Changing a minibinder one side chain at a time

The target is a growth inhibitor from Chromatiaceae.

Target sequence: MQRMRFGMTCRRGDLVLVPFPFTDLSTEKRRPVLCLTDADGFGDFLAAAVTTKGHHVHGCSLDVSVIASGRLPSASWVRVDRLITLSQSLVSKTFGRVTPEFLADVIAKACERVGVKPQA

Starting minibinder sequence: GDDEIEEEIMELMSIITAILFAILILLDSGKKKYRKMIRRLWKMGMYYLRKLKKLNKKQYRFYRRQFMRLMKRFNQ

A model of the two together, with the target as the first chain:
Amino acid sequence: MQRMRFGMTCRRGDLVLVPFPFTDLSTEKRRPVLCLTDADGFGDFLAAAVTTKGHHVHGCSLDVSVIASGRLPSASWVRVDRLITLSQSLVSKTFGRVTPEFLADVIAKACERVGVKPQA
Amino acid sequence: GDDEIEEEIMELMSIITAILFAILILLDSGKKKYRKMIRRLWKMGMYYLRKLKKLNKKQYRFYRRQFMRLMKRFNQ
Repeated sequence: MQRMRFGMTCRRGDLVLVPFPFTDLSTEKRRPVLCLTDADGFGDFLAAAVTTKGHHVHGCSLDVSVIASGRLPSASWVRVDRLITLSQSLVSKTFGRVTPEFLADVIAKACERVGVKPQA
Repeated sequence: GDDEIEEEIMELMSIITAILFAILILLDSGKKKYRKMIRRLWKMGMYYLRKLKKLNKKQYRFYRRQFMRLMKRFNQ
């Protein structure tokens, strides 16, 4: 797989699609994630997984009211219990941004789960 | 099914990310003071990396690189 196929810059608050391979032999599927940080000096960023499955009790509701720009195809949830580090070289598309208020709420809830008080 | 494998990969990536953050915090707080805990977290990280390797070699290599960067700091 070529590293440079979709190397878009990630900014905190962006909703982005990343390839999510199931195995080395499978066709890539793309999954939405919410960028919690800008990319660092290595091009890596912290993100929260986004899902359309509403059975997760640790989700922040992601609907049109918290979208600052772009489109949200389906009602979704940001999983504050599913934080992952990703390379921005994997970002294939930026499809939206959340409001700053929603981003702060997500980060605060993620920090509560790890026992770190959110910064004001 | 494919949904179950996908969720397992996401879960492993999340666990590994949490371990990386824990190691980073302890390194910043005092690597000599927390040496035993950093070694325990390293062992946990390697366990989950081996599980991830069986499911997705590309993501495994990405997270392995991040662990190697932290180990370099730990050994300095």

All structures and binding effects described here come from computation, not from experiment.

Q: Binder Tyr63, in helix 3, hydrogen-bonds to the backbone of target Thr85. Does Y63T improve predicted binding?

A: No, it stays about the same. Threonine loses the bond, while binder Phe21 and Ile25 gain hydrophobic contacts that may compensate. The starting design remains the parent, which only a better mutant replaces.

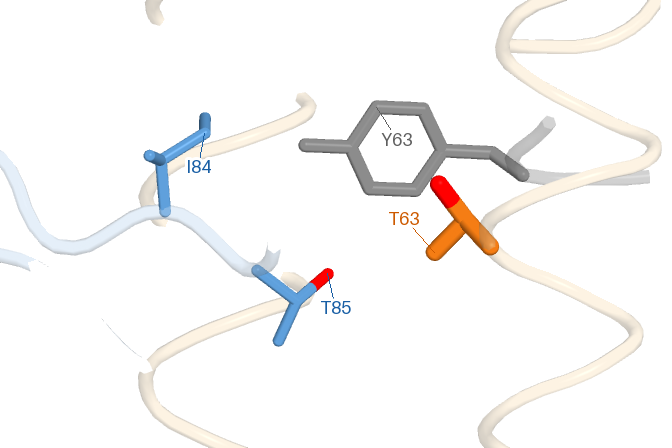
Y63T, with the old side chain gray, the new one orange, and target Ile84 and Thr85 blue. Throughout, dashed lines are the polar contacts of just the one model drawn; the text counts only contacts that most of the models share.

Q: Binder Arg69, in helix 3, lies against target Phe42 and forms a salt bridge with Asp44. Would R69I be expected to raise or lower binding?

A: Lower it, most likely. The mutant cannot be placed reliably on the target, but losing the charge pair is a plausible cause.

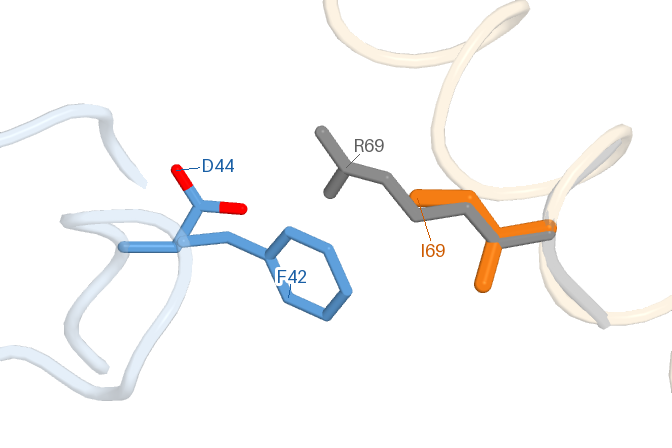
R69I laid onto the parent's pose, with target Phe42 and Asp44.

Q: Binder Met68, in helix 3, has no lasting contact with the target. Does M68K improve recognition?

A: No, predicted recognition is essentially unaffected. Lysine finds no partner either, and contacts elsewhere rearrange without net benefit.

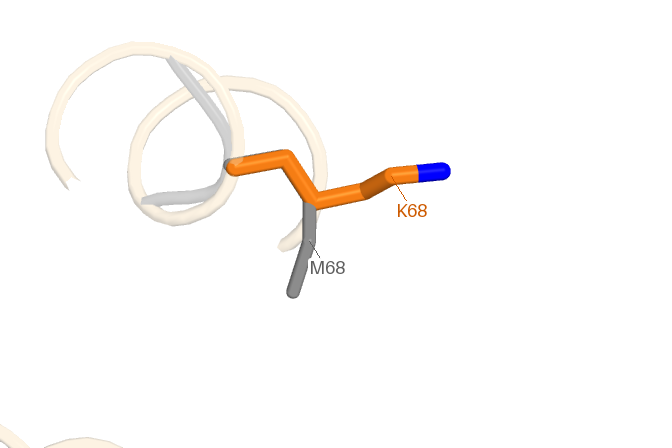
M68K, with the parent laid onto the new pose and no target residue near enough to draw.

Q: Binder Asp3, early in helix 1, also lacks a regular target partner. Is D3G expected to enhance or reduce affinity?

A: Neither is expected. Glycine is equally unengaged, probably because this position lies outside the interface.

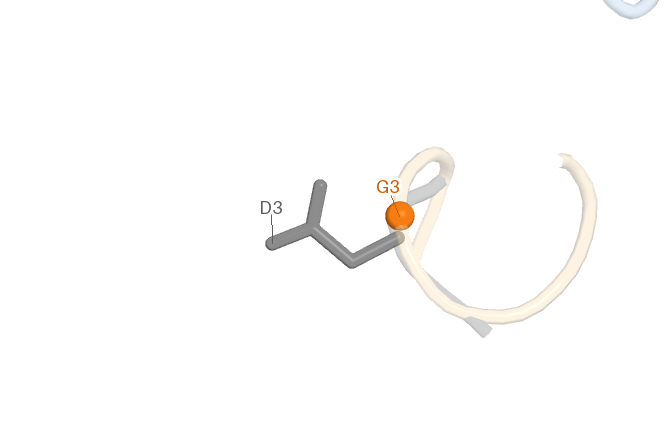
D3G, with the parent laid onto the new pose and no target residue within drawing range.

Q: Binder Gln66, in helix 3, rests against target Thr85. Does Q66V make the modelled binding better?

A: Yes, predicted binding rises greatly, and this mutant becomes the parent. Valine touches target Asp44 as well as Thr85. The binder shifts, its Thr17 gaining contact with target Leu46 and another hydrogen bond to Thr85. A compact, branched side chain may let the helices settle more snugly.

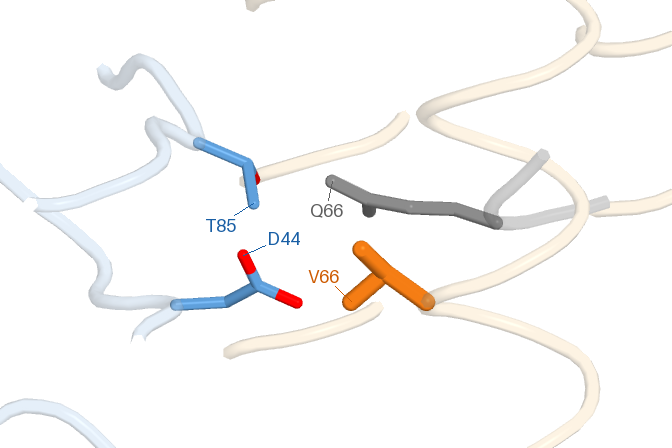
Q66V beside target Asp44 and Thr85.

Q: Binder Glu7, in helix 1, forms a salt bridge with target Arg82. Relative to the parent, would E7Y raise or lower predicted binding?

A: Lower it, most likely. Tyrosine finds no lasting partner, and binder Ser14 and Leu24 lose touch with target Arg82 and Leu46, respectively. The cost may lie in this wider disturbance.

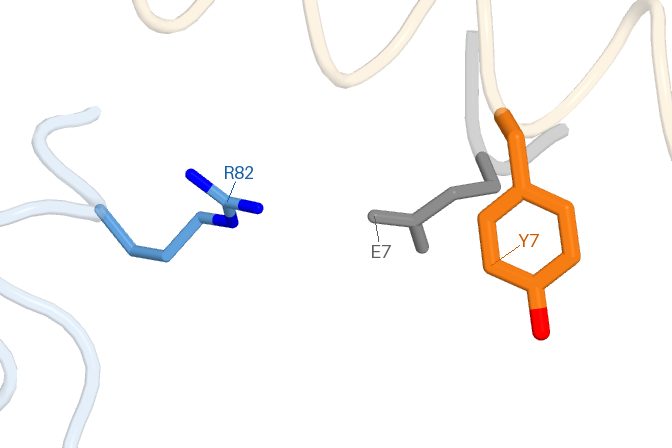
E7Y beside target Arg82.

Q: Binder Ala18, in helix 1, just grazes target Leu83 and Val114. Does A18L confer improved recognition?

A: No, predicted recognition worsens sharply. Leucine presses against target Val114, but the binder shifts and loses contacts with target Leu46 and Cys111. The larger side chain seems to wedge the surfaces apart.

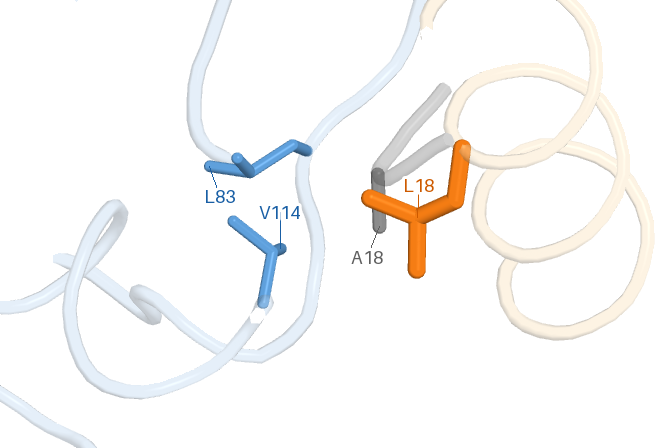
A18L beside target Leu83 and Val114.

Q: Binder Leu20, in helix 1, leans on target Thr85. Is L20F expected to be affinity-enhancing or affinity-reducing?

A: It is expected to be strongly reducing. Phenylalanine still meets target Thr85, while binder Val66 loses target Asp44. That small difference does not readily explain so large a drop.

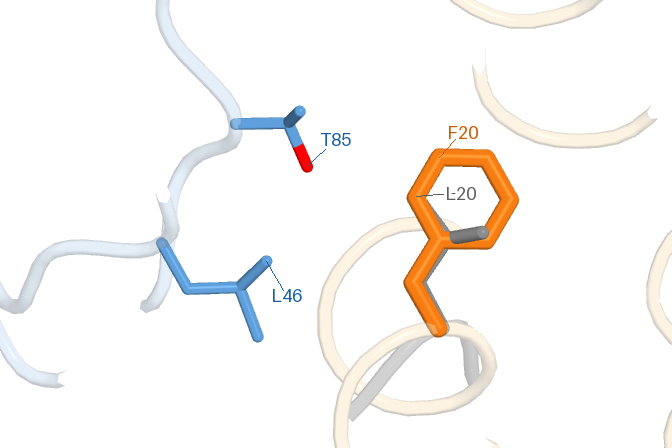
L20F beside target Leu46 and Thr85.

Q: Binder Phe21, in helix 1, sits among target Leu46, Leu83, Ala110 and Cys111. Does F21L help the binder in the model?

A: Yes, predicted binding goes up, and the change joins Q66V in the parent. Leucine keeps target Leu46 and Cys111 and reaches Leu36 and Ile107, while binder Ala22 and Leu41 meet target Val116. Although a few other contacts go, leucine probably fits this hydrophobic pocket better than a rigid ring.

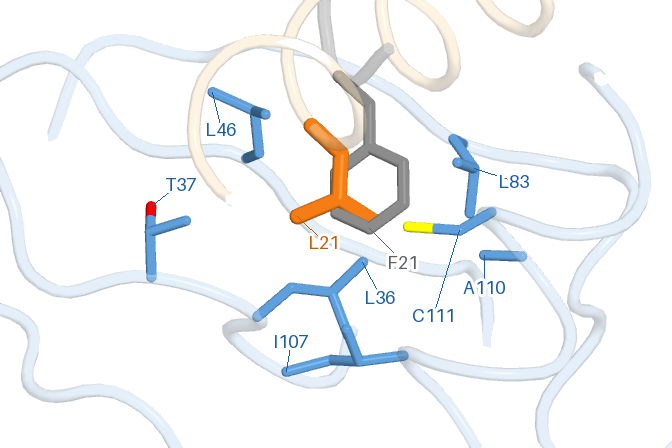
F21L among target Leu36, Thr37, Leu46, Leu83, Ile107, Ala110 and Cys111.

Q: Binder Met10, in helix 1, lies against target Phe22. Would M10Q be expected to raise or lower binding?

A: Neither; predicted binding is about level. Glutamine only brushes target Phe22 and Arg82, suggesting that methionine's contact contributes little.

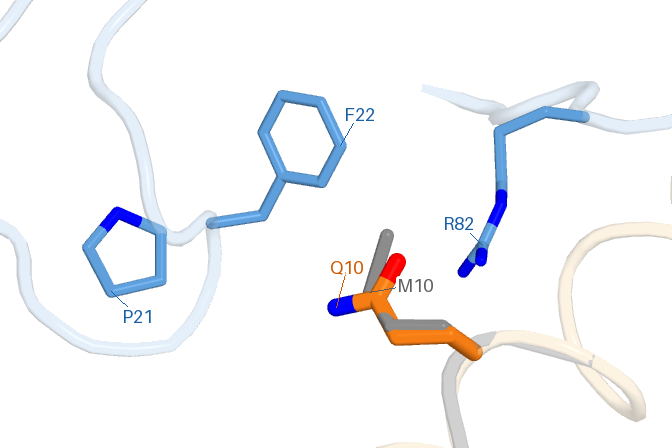
M10Q beside target Pro21, Phe22 and Arg82.

Q: Binder Leu24, in helix 1, skims target Thr37 and Leu46. Does L24I improve recognition of the target?

A: No, computed recognition is much the same. Isoleucine meets target Leu46 more fully, but these similar hydrophobic side chains appear interchangeable here.

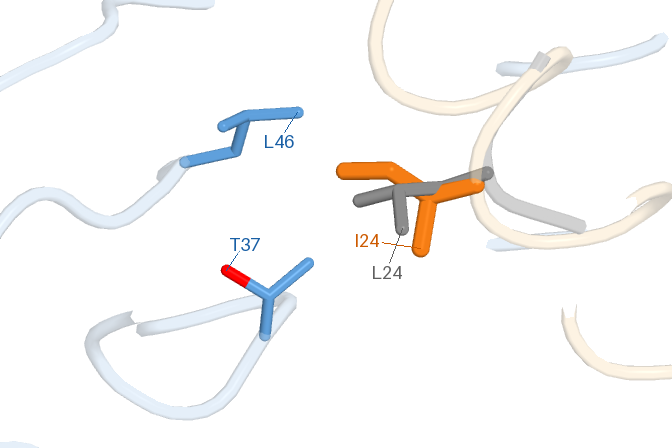
L24I beside target Thr37 and Leu46.

Q: Binder Gln59, in helix 3, lightly touches target Phe22 and Thr23. Should we expect Q59E to enhance or reduce affinity?

A: We should expect neither. Glutamate gives up those contacts, which are probably too slight to matter.

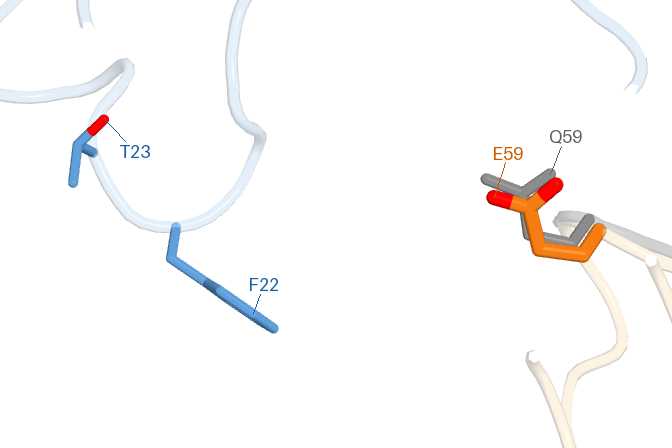
Q59E beside target Phe22 and Thr23.

Q: Binder Leu21 nestles among target Leu36, Leu46, Ile107 and Cys111. Does L21A make predicted binding better?

A: No, the mutant is predicted to bind far worse. Alanine engages none of them, the binder shifts, and its Ser14, Thr17 and Ala22 lose contacts too. A methyl group is presumably too small to fill the pocket and anchor the helix.

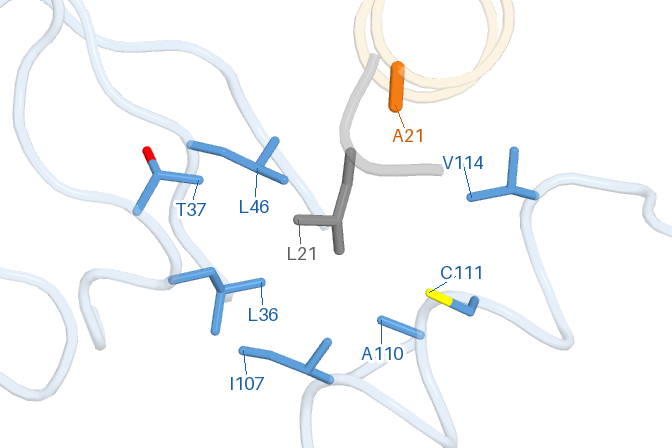
L21A among target Leu36, Thr37, Leu46, Ile107, Ala110, Cys111 and Val114.

Q: Binder Thr17, in helix 1, touches target Leu46, Leu83 and Ile84 and hydrogen-bonds to both the backbone and side chain of Thr85. Would T17I raise or lower expected binding?

A: Lower it, most likely by a lot. No dependable arrangement of the complex emerges. Isoleucine keeps the branching but is larger and has no hydroxyl, so lost hydrogen bonding is a likely reason.

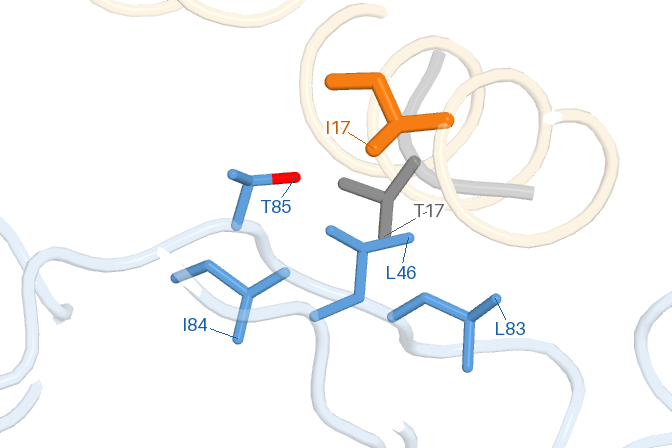
T17I laid onto the parent's pose, with target Leu46, Leu83, Ile84 and Thr85.

Q: Binder Glu7 still pairs with target Arg82. Does E7N confer improved recognition?

A: No, modelled recognition hardly moves. Asparagine drops the salt bridge, and binder Met13 gains target Phe22. The bridge thus seems dispensable, and tyrosine's earlier penalty may reflect its bulk, though the parents differ.

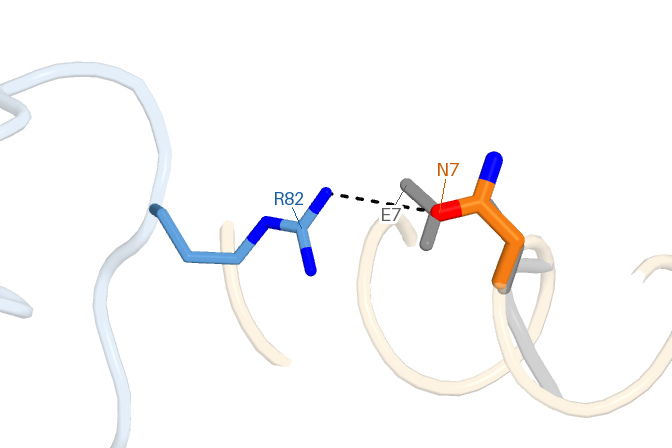
E7N beside target Arg82.

Q: Binder Glu6, in helix 1, has no persistent target contact in this parent. Is E6N expected to enhance or reduce affinity?

A: It is expected to do neither. Asparagine also stays unengaged, so the charge here seems unimportant.

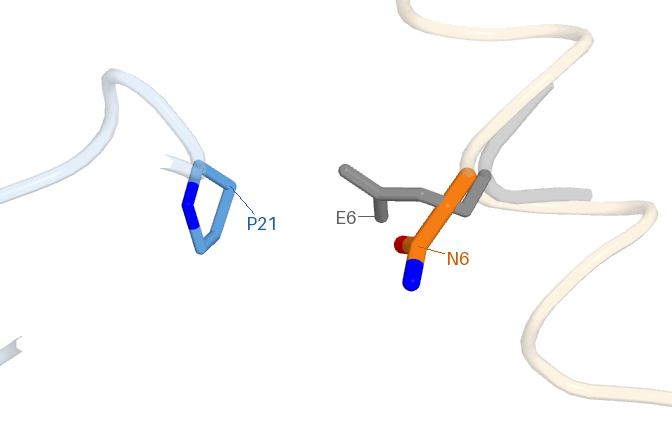
E6N near target Pro21.

Q: Binder Leu20 now only grazes target Leu46 and Thr85. Does L20Y give better modelled binding?

A: No, it stays about the same. Tyrosine settles against target Leu46, and binder Met13 meets target Phe22. Ring size alone therefore cannot explain L20F; the hydroxyl, or the parent's smaller residue at position 21, may make the difference.

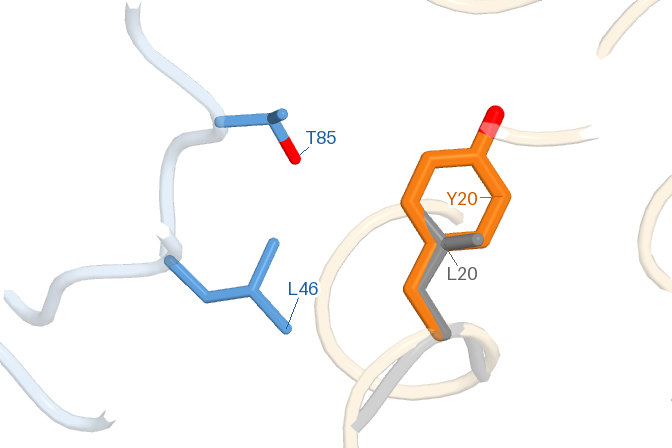
L20Y beside target Leu46 and Thr85.

Q: Binder Trp42, in helix 2, makes no sustained contact with the target. Would W42I be expected to raise or lower binding?

A: Neither, most likely. Binder Met10 gains target Pro21, but isoleucine itself stays clear of the target, which probably explains the indifference.

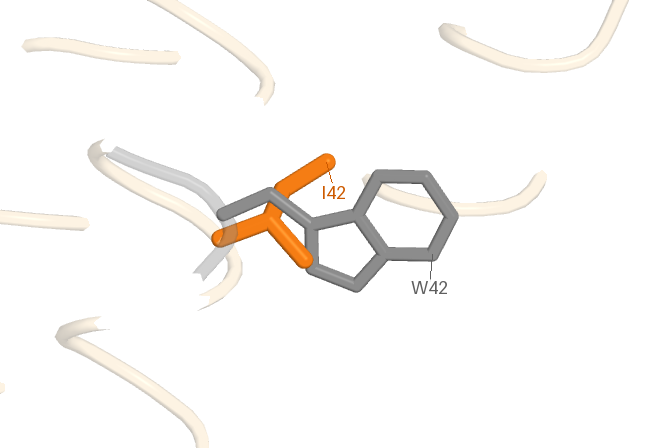
W42I, with no target residue close enough to show.

The best design overall carries Q66V and F21L, and is predicted to bind far better than the start.

Final sequence: GDDEIEEEIMELMSIITAILLAILILLDSGKKKYRKMIRRLWKMGMYYLRKLKKLNKKQYRFYRRVFMRLMKRFNQ

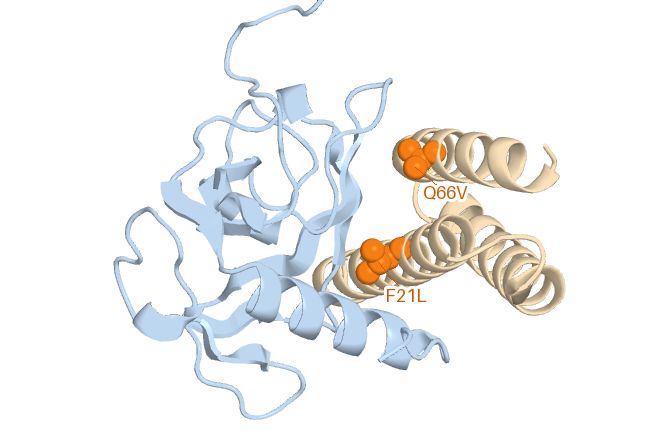
The final complex, with the target pale blue, the binder pale orange, and the Q66V and F21L side chains as orange spheres.

What, then, does this target want? The predictions favor an interface anchored by binder helix 1. Position 17 is best served by threonine, which can hydrogen-bond to target Thr85 while fitting among hydrophobic neighbors. Position 21 calls for a medium hydrophobic side chain in the pocket of target Leu36, Leu46, Ile107 and Cys111: leucine does better than phenylalanine and far better than alanine. Binder Ala22, Leu26, Met37 and Leu41 extend this nonpolar surface around target Val116, though none is tested on its own.

On binder helix 3, the predictions favor compact valine at 66, against target Asp44 and Thr85, and arginine at 69, pairing with target Asp40 and Asp44 beside Phe42.

They argue against leucine in place of binder Ala18, isoleucine at 17 or 69, alanine at 21 and tyrosine at 7, and against phenylalanine at 20, at least alongside Phe21. Binder positions 3, 6, 10, 24, 42, 59, 63 and 68 tolerate the changes tried, with no clear predicted gain.